The target is the molybdopterin synthase sulfur carrier subunit from an unclassified Candidatus Bathyarchaeota. The site spans a partly hydrophobic strand surface, nearby loops and helices, and the glycine-rich C-terminal tail.

Target sequence: MSARALPVLVSKSLHVSVRFFTTLREVTGKKEETLEFPKGKTVTVDRVLKRLTQRYGREFVEYVYDGKTGEVKGFIQFLVNGRSTSSLKGLATRLADGDVLAIIPPVGGG

Starting 64-residue minibinder: PPSKIDEIKDIFKYMIEFIKKNNLTKEDIEEYKKILKSFSGGEEFHKEKKEFEEEMKEVMKENN

In silico complex, binder last:
Amino acid sequence: MSARALPVLVSKSLHVSVRFFTTLREVTGKKEETLEFPKGKTVTVDRVLKRLTQRYGREFVEYVYDGKTGEVKGFIQFLVNGRSTSSLKGLATRLADGDVLAIIPPVGGG
Amino acid sequence: PPSKIDEIKDIFKYMIEFIKKNNLTKEDIEEYKKILKSFSGGEEFHKEKKEFEEEMKEVMKENN
């Protein structure tokens, strides 16, 4: 009975804005999107990437991850509120409600 | 469709937005310089990069 009275999960959700640049705009068809996560669990850059792979599928995976190692390609830069995750905890960097994650692939010849 | 230079300008705009908003540290600015080194392009890109670097300097002066 109480399981049918759904809480308003949106009101208890953590929102992360993801900003896409360059080729990732082509892969996703978007310049940005807001992702929603339950507040009870830690949200990291890695968890956001997993959500994006679920949403965009193979094209996202092939662009972002190395096919041999399964790791994120080293030349892709991640900024959390403008700060490089290299200065933080890498893919384990935690995101708070309202944070902005920018995903920046290399620009130019490749 | 947006040109490569327009996309570079969007990246620079994003970076400036957060430099102003969050008073980024010297370490953060050094990371931006590393990111810029990984970018390549022609004359127009180098002009935009130079303008962006000047703007970073101006914003960082306000932090001193």
């Amino acid at each position: 009975m109480s399981a049918r009275a759904l809480p308003v999960l949106v009101s208890k959700s953590l929102h992360v804005s993801v900003r896409f640049f360059t080729t990732l705009r082509e892969v996703t068809g978007k310049k940005e999107e807001t992702l929603e996560f339950p507040k009870g669990k830690t949200v990291t850059v890695d968890r956001v990437l997993k959500r994006l792979t679920q949403r965009y599928g193979r094209e996202f995976v092939e662009y972002v991850y190395d096919g041999k190692t399964g790791e994120v390609k080293g030349f892709i830069q991640f900024l959390v509120n403008g700060r490089s995750t290299s200065s933080l905890k890498g893919l384990a960097t935690r995101l708070a409600d309202g944070d902005v994650l920018a995903i920046i692939p290399p620009v130019g010849g490749g | 469709p947006p040109s490569k230079i327009d996309e570079i300008k969007d990246i620079f705009k994003y970076m400036i937005e957060f430099i102003k908003k969050n008073n980024l540290t010297k370490e953060d600015i050094e990371e931006y310089k590393k990111i810029l080194k990984s970018f390549s392009g022609g004359e127009e890109f180098h002009k935009e990069k130079k303008e962006f670097e000047e703007e970073m300097k101006e914003v960082m002066k306000e932090n001193n």

All structures and outcomes here are computed, reflecting predicted interface quality without experimental support. Each mutant is compared with the parent sequence, the best design so far.

## Mutant 1

What do E7Y and N22S do in helix 1?

Prediction: The pair is predicted to be neutral and is not kept. Tyr7 trades a hydrogen bond to the target's Thr22 backbone for one to Glu26, while Ser22 preserves the bond to target Asn81. Binder Ser40 loses its bonds to the tail, perhaps offsetting any gain.

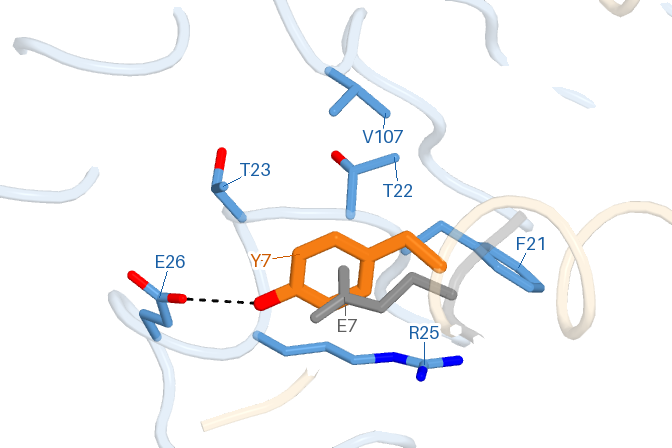
E7Y near target Thr22 and Glu26, with the old side chain gray, the new one orange and target residues blue. Here and below, any dashes link polar atoms that lie close in one sampled model; the text goes by what most predictions agree on, which may be fewer bonds.

## Mutant 2

Does shortening a helix 1 acid with E17D matter?

Prediction: Predicted affinity falls, so the parent sequence stays. Glu17 forms a salt bridge with target Arg19, which aspartate seems too short to reach. Hydrogen bonds to the target backbone at Asn81 and Gly82 also disappear.

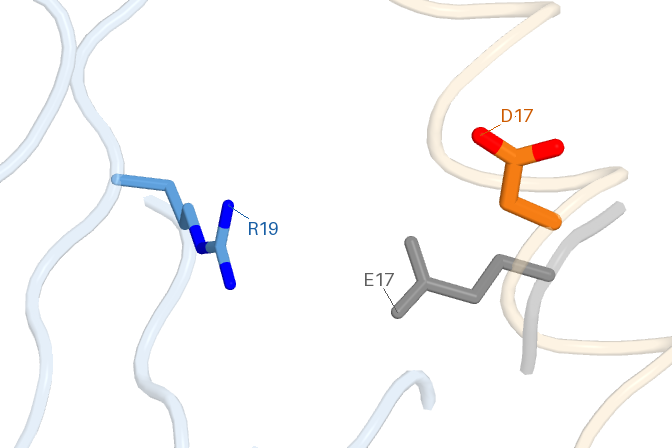
E17D beside target Arg19.

## Mutant 3

How do M15F in helix 1 and I35V in helix 2 fare?

Prediction: The mutant is inferior by the score and is dropped. Phe15 rests against target Leu79 and Ile104, which methionine only grazes, and Val35 still meets target Gln77. Binder Asp10 leaves target Phe21, but the contacts do not clearly explain the decline.

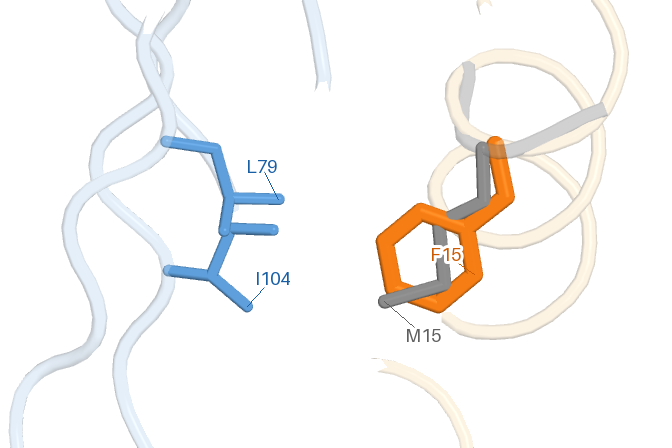
M15F with target Leu79 and Ile104.

## Mutant 4

What follows from I8L and Y14F in helix 1?

Prediction: Predicted affinity rises, and both mutations are carried forward. Lacking the hydroxyl, Phe14 gives up a hydrogen bond to target Gly82, but keeps its packing partners and adds target Val100. Position 8 loses target Val107, which binder Phe45 now meets. Phenylalanine may suit this largely nonpolar patch, though neither mutation is tested alone.

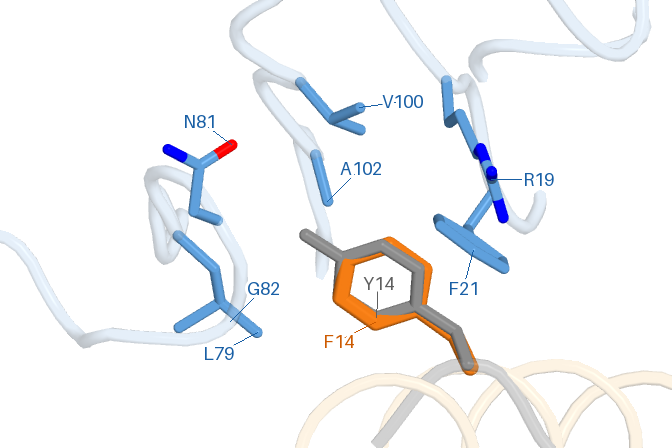
Y14F among target Arg19, Phe21, Leu79, Gly82, Val100 and Ala102.

## Mutant 5

What about the conservative helix 1 pair D10E and I11L?

Prediction: The predicted effect is strongly negative, and neither is kept. Glu10 bridges to target Lys31 as well as Arg25, and Leu11 still meets target Phe21 and Ile104. However, binder Phe14 loses target Leu79 and Gly82, and binder Glu17 loses its salt bridge. The reshaped side chains may unsettle the helix.

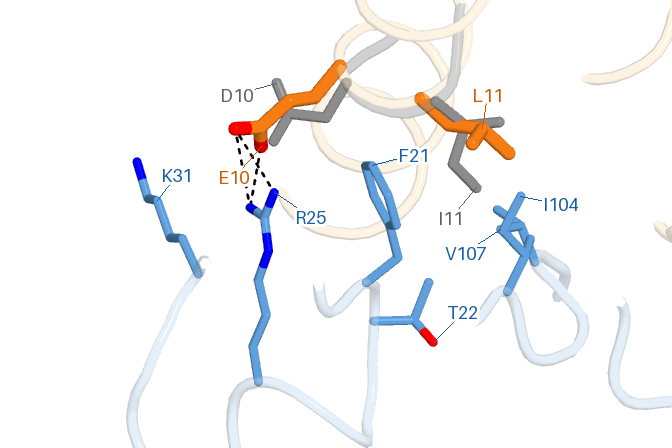
D10E and I11L near target Phe21, Arg25, Lys31 and Ile104.

## Mutant 6

What happens when E7M and D10N in helix 1 join Y32W in helix 2?

Prediction: This is expected to be a much weaker binder and is discarded. Met7 still touches target Thr22, but uncharged Asn10 forfeits the salt bridge to target Arg25. Trp32 keeps the hydrogen bond to target Gly82 while losing Leu79. Either loss could contribute.

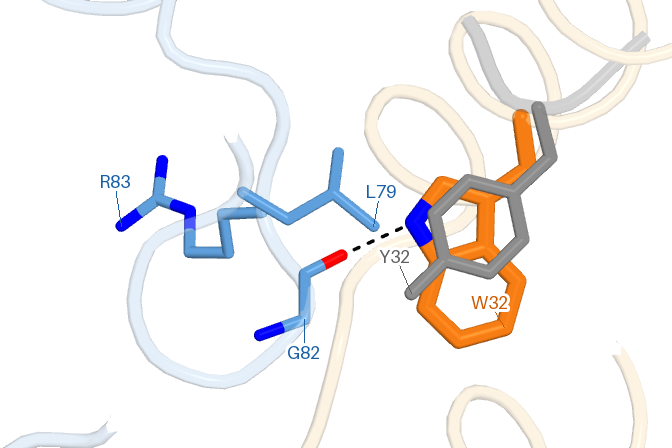
Y32W beside target Leu79, Gly82 and Arg83.

## Mutant 7

How do K4I and F18H in helix 1 combine with the loop mutation F39Y?

Prediction: The score is about level, leaving the parent sequence in place. His18 loses target Val100, Tyr39 loses target Ile104, and binder Glu17 loses its salt bridge. New packing, from Ile4 to target Gly108 and binder Leu24 to target Gly82, may compensate.

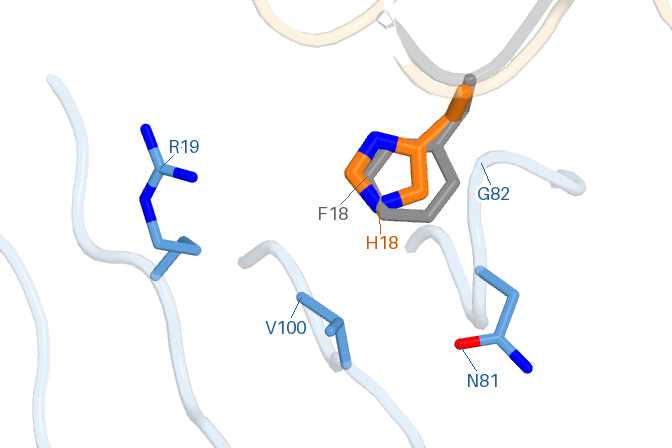
F18H near target Asn81, Gly82 and Val100.

## Mutant 8

What comes of placing amides in helix 1 with E7N and F14Q?

Prediction: The pair is predicted to be highly deleterious and is rejected. The binder can no longer be placed reliably, so its contacts are unknown. A polar side chain probably replaces Phe14 poorly against target Phe21, Leu79, Val100 and Ala102, although E7N may share responsibility.

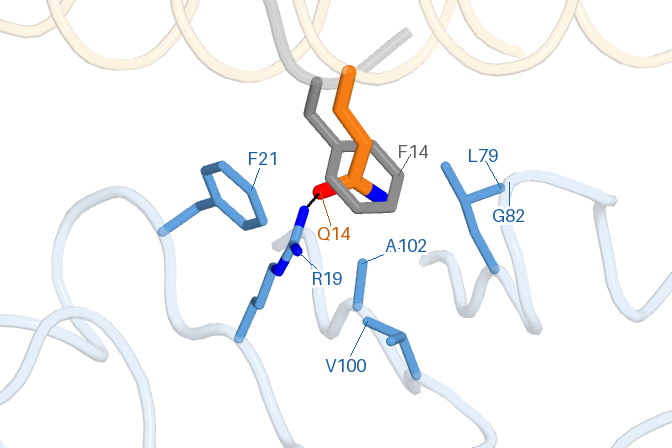
F14Q with target Phe21, Leu79, Val100 and Ala102.

## Mutant 9

What does E7Q alone do in helix 1?

Prediction: The mutant is superior by the score and becomes the parent sequence. Gln7 keeps target Thr22 and adds Val107, while binder Lys4 hydrogen-bonds to the target's Gly108 backbone. An uncharged side chain may sit more comfortably beside valine, outweighing contacts lost elsewhere with target Asn81 and Leu79.

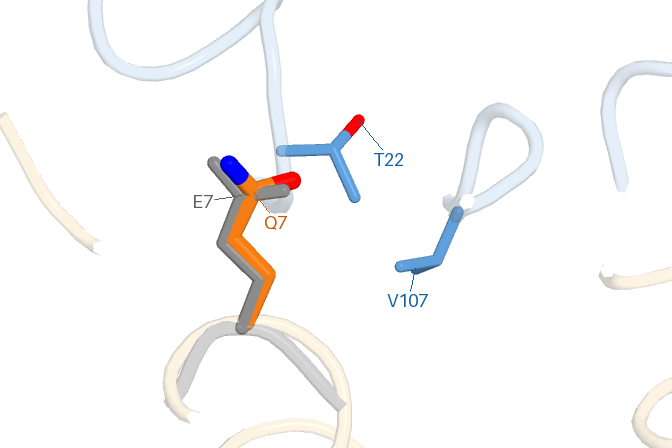
E7Q beside target Thr22 and Val107.

## Mutant 10

What results from F18M and N22Y in helix 1, plus D28A in helix 2?

Prediction: The combination is predicted to be beneficial, and all three are retained. Met18 holds target Asn81 and Gly82 but loses Val100. Tyr22 lies against target Asn81 and hydrogen-bonds to it, where Asn22 has no lasting contact.

Ala28 surrenders the salt bridge to target Arg83, but binder Glu31 takes it over and also bonds to target Ser84 and Ser87. This rearranged polar network may explain the gain, which cannot be assigned to one mutation.

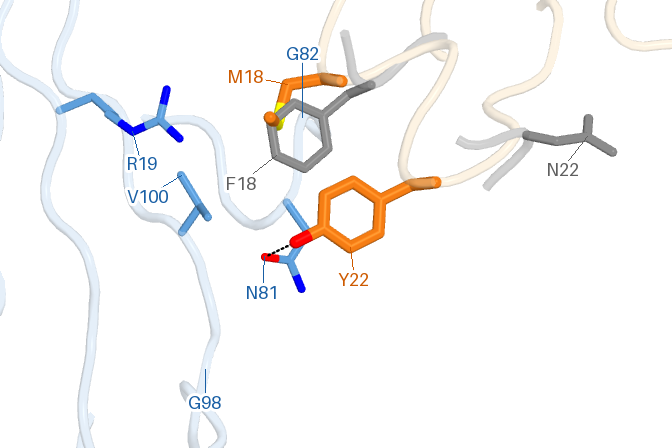
F18M and N22Y near target Asn81, Gly82 and Val100.

## Mutant 11

Do K4P in helix 1 and the loop mutation F39M make a difference?

Prediction: Predicted affinity holds roughly steady, and neither is adopted. Pro4 still meets target Gly108, while Met39 keeps target Val107 but loses Pro106. Binder Ser40 loses its backbone bond to Val107, possibly balanced by new tail contacts from binder Gln7 and Leu8.

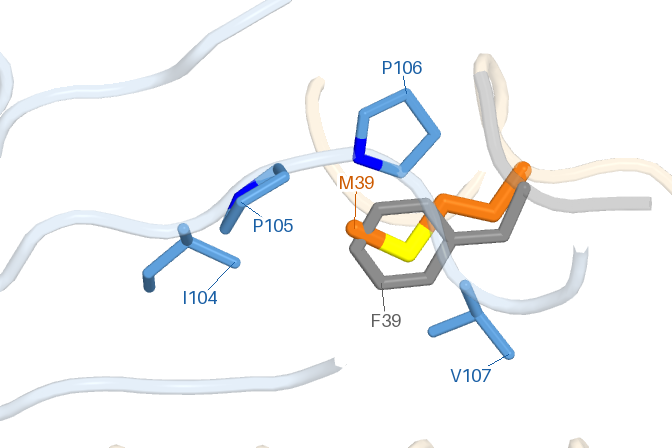
F39M alongside target Ile104 through Val107.

## Mutant 12

How does D6E in helix 1 compare?

Prediction: The predicted effect is neutral, so Asp6 stays. Neither acid engages the target steadily and the charge is conserved, which probably explains the tie, despite binder Lys4 gaining contact with target Val107.

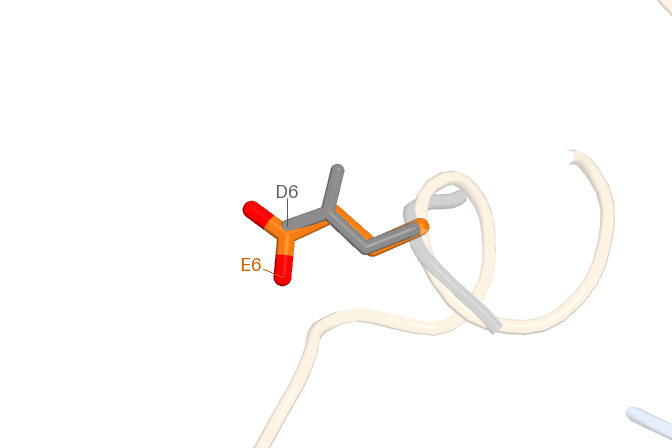
D6E, with no target residue close enough to draw.

## Mutant 13

What do I11D and E17Q in helix 1 do with the loop mutation L24G?

Prediction: Predicted affinity falls sharply, and the mutant is dropped. The binder shifts, with Asp11 leaving target Ile104 and forming salt bridges to target Arg19 and Arg25. Gln17 loses the Arg19 bridge, and Gly24 loses target Gly82 and Arg83. New charge pairs apparently cannot replace the original fit.

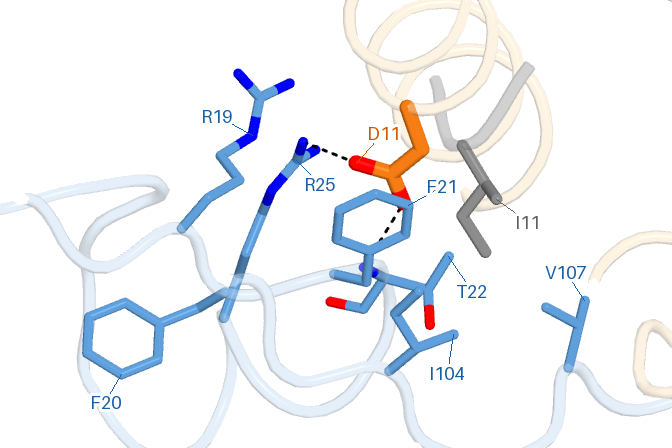
I11D among target Arg19, Phe21, Thr22, Arg25 and Ile104.

## Mutant 14

What is the effect of E51D and E53I in helix 3?

Prediction: The mutant is comparable by the score and is not kept. Neither position has a lasting target contact before or after, so the interface presumably feels little change.

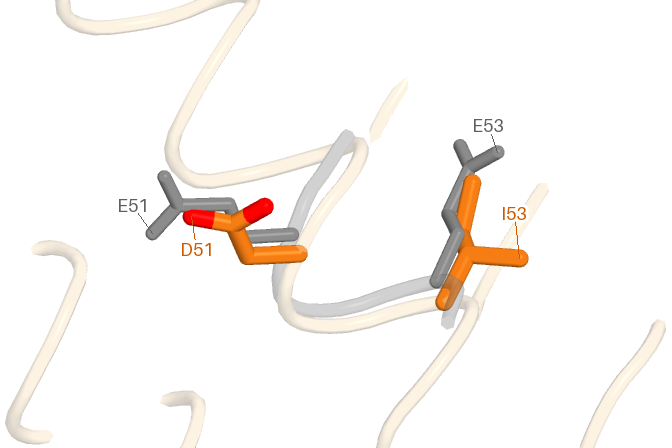
E51D and E53I, with no target residue within drawing range.

## Mutant 15

What happens with Y32L in helix 2?

Prediction: A weaker binder is expected, so Tyr32 remains. Leucine touches target Leu79 but gives up tyrosine's packing and backbone hydrogen bond at target Gly82. Extra nonpolar contacts elsewhere do not compensate, suggesting that the Gly82 interaction matters.

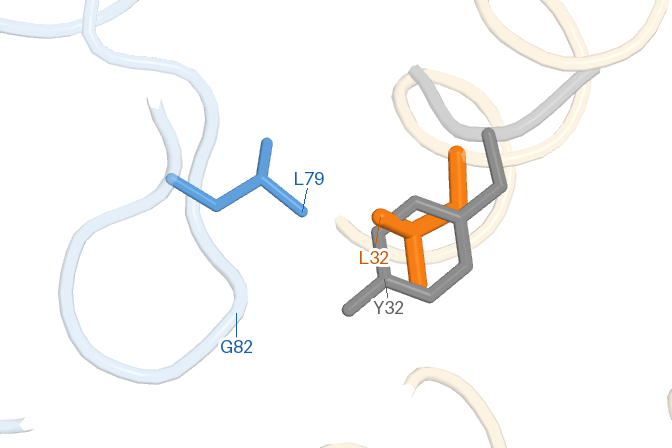
Y32L beside target Leu79 and Gly82.

## Mutant 16

How do K4L and the reversion M18F fare in helix 1?

Prediction: The predicted effect is negative, and the parent sequence stands. Leu4 adds target Val107 and Phe18 regains target Val100, but binder Phe14 loses target Arg19 and Val100 while gaining Leu79. The neighbouring rings may compete in this setting, though K4L could also contribute.

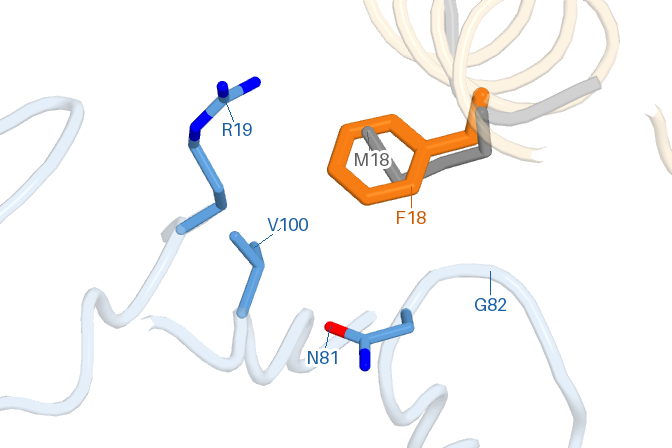
M18F near target Arg19, Asn81, Gly82 and Val100.

## Mutant 17

Does V59A in helix 3 matter?

Prediction: It is predicted to be neutral and is not adopted. Neither valine nor the smaller alanine makes a stable target contact, which likely explains the result.

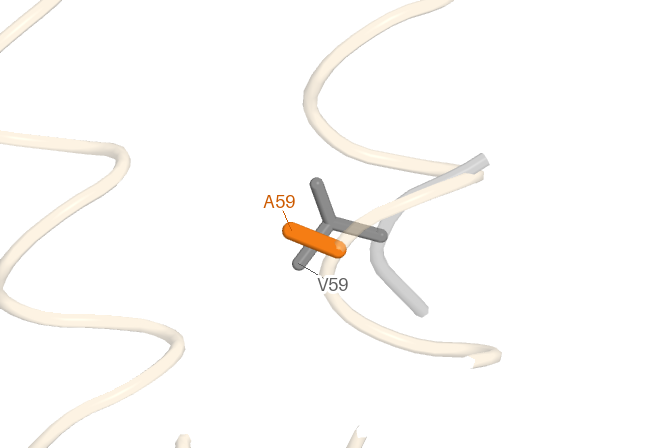
V59A, with no target residue near enough to show.

## What the predictions favor

The best design is mutant 10, carrying E7Q, I8L, Y14F, F18M, N22Y and D28A. It is expected to be a far stronger binder than the start, and its modelled interface is confident.

Final sequence: PPSKIDQLKDIFKFMIEMIKKYNLTKEAIEEYKKILKSFSGGEEFHKEKKEFEEEMKEVMKENN

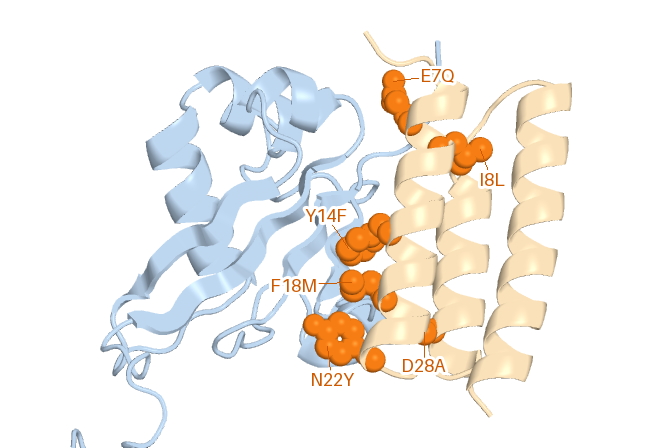
The final complex, with the target pale blue, the binder pale orange and side chains that differ from the start as orange spheres.

The predictions favor a hydrophobic centre on binder helix 1, with Ile11 and Phe14 covering target Phe21, Val100, Ala102 and Ile104. Acids flank it: binder Asp10 pairs with target Arg25, and the longer Glu17 reaches target Arg19.

Along target Asn81 to Ser87, they favor hydrogen-bonding side chains (binder Tyr22, Glu31 and Tyr32) beside nonpolar ones (binder Met18 and Leu24). At the tail, the binder's uncharged Gln7, nonpolar Phe39 and Phe45, and Ser40 backbone all meet target Val107.

Single mutations support the choices at binder positions 7, 17 and 32; the rest depend on combined mutations or contacts alone. The predictions disfavor shortening Glu17 or replacing Tyr32 with leucine and, less certainly, placing polar residues at 11 or 14 or altering Asp10. The tested changes away from the interface offer no predicted gain.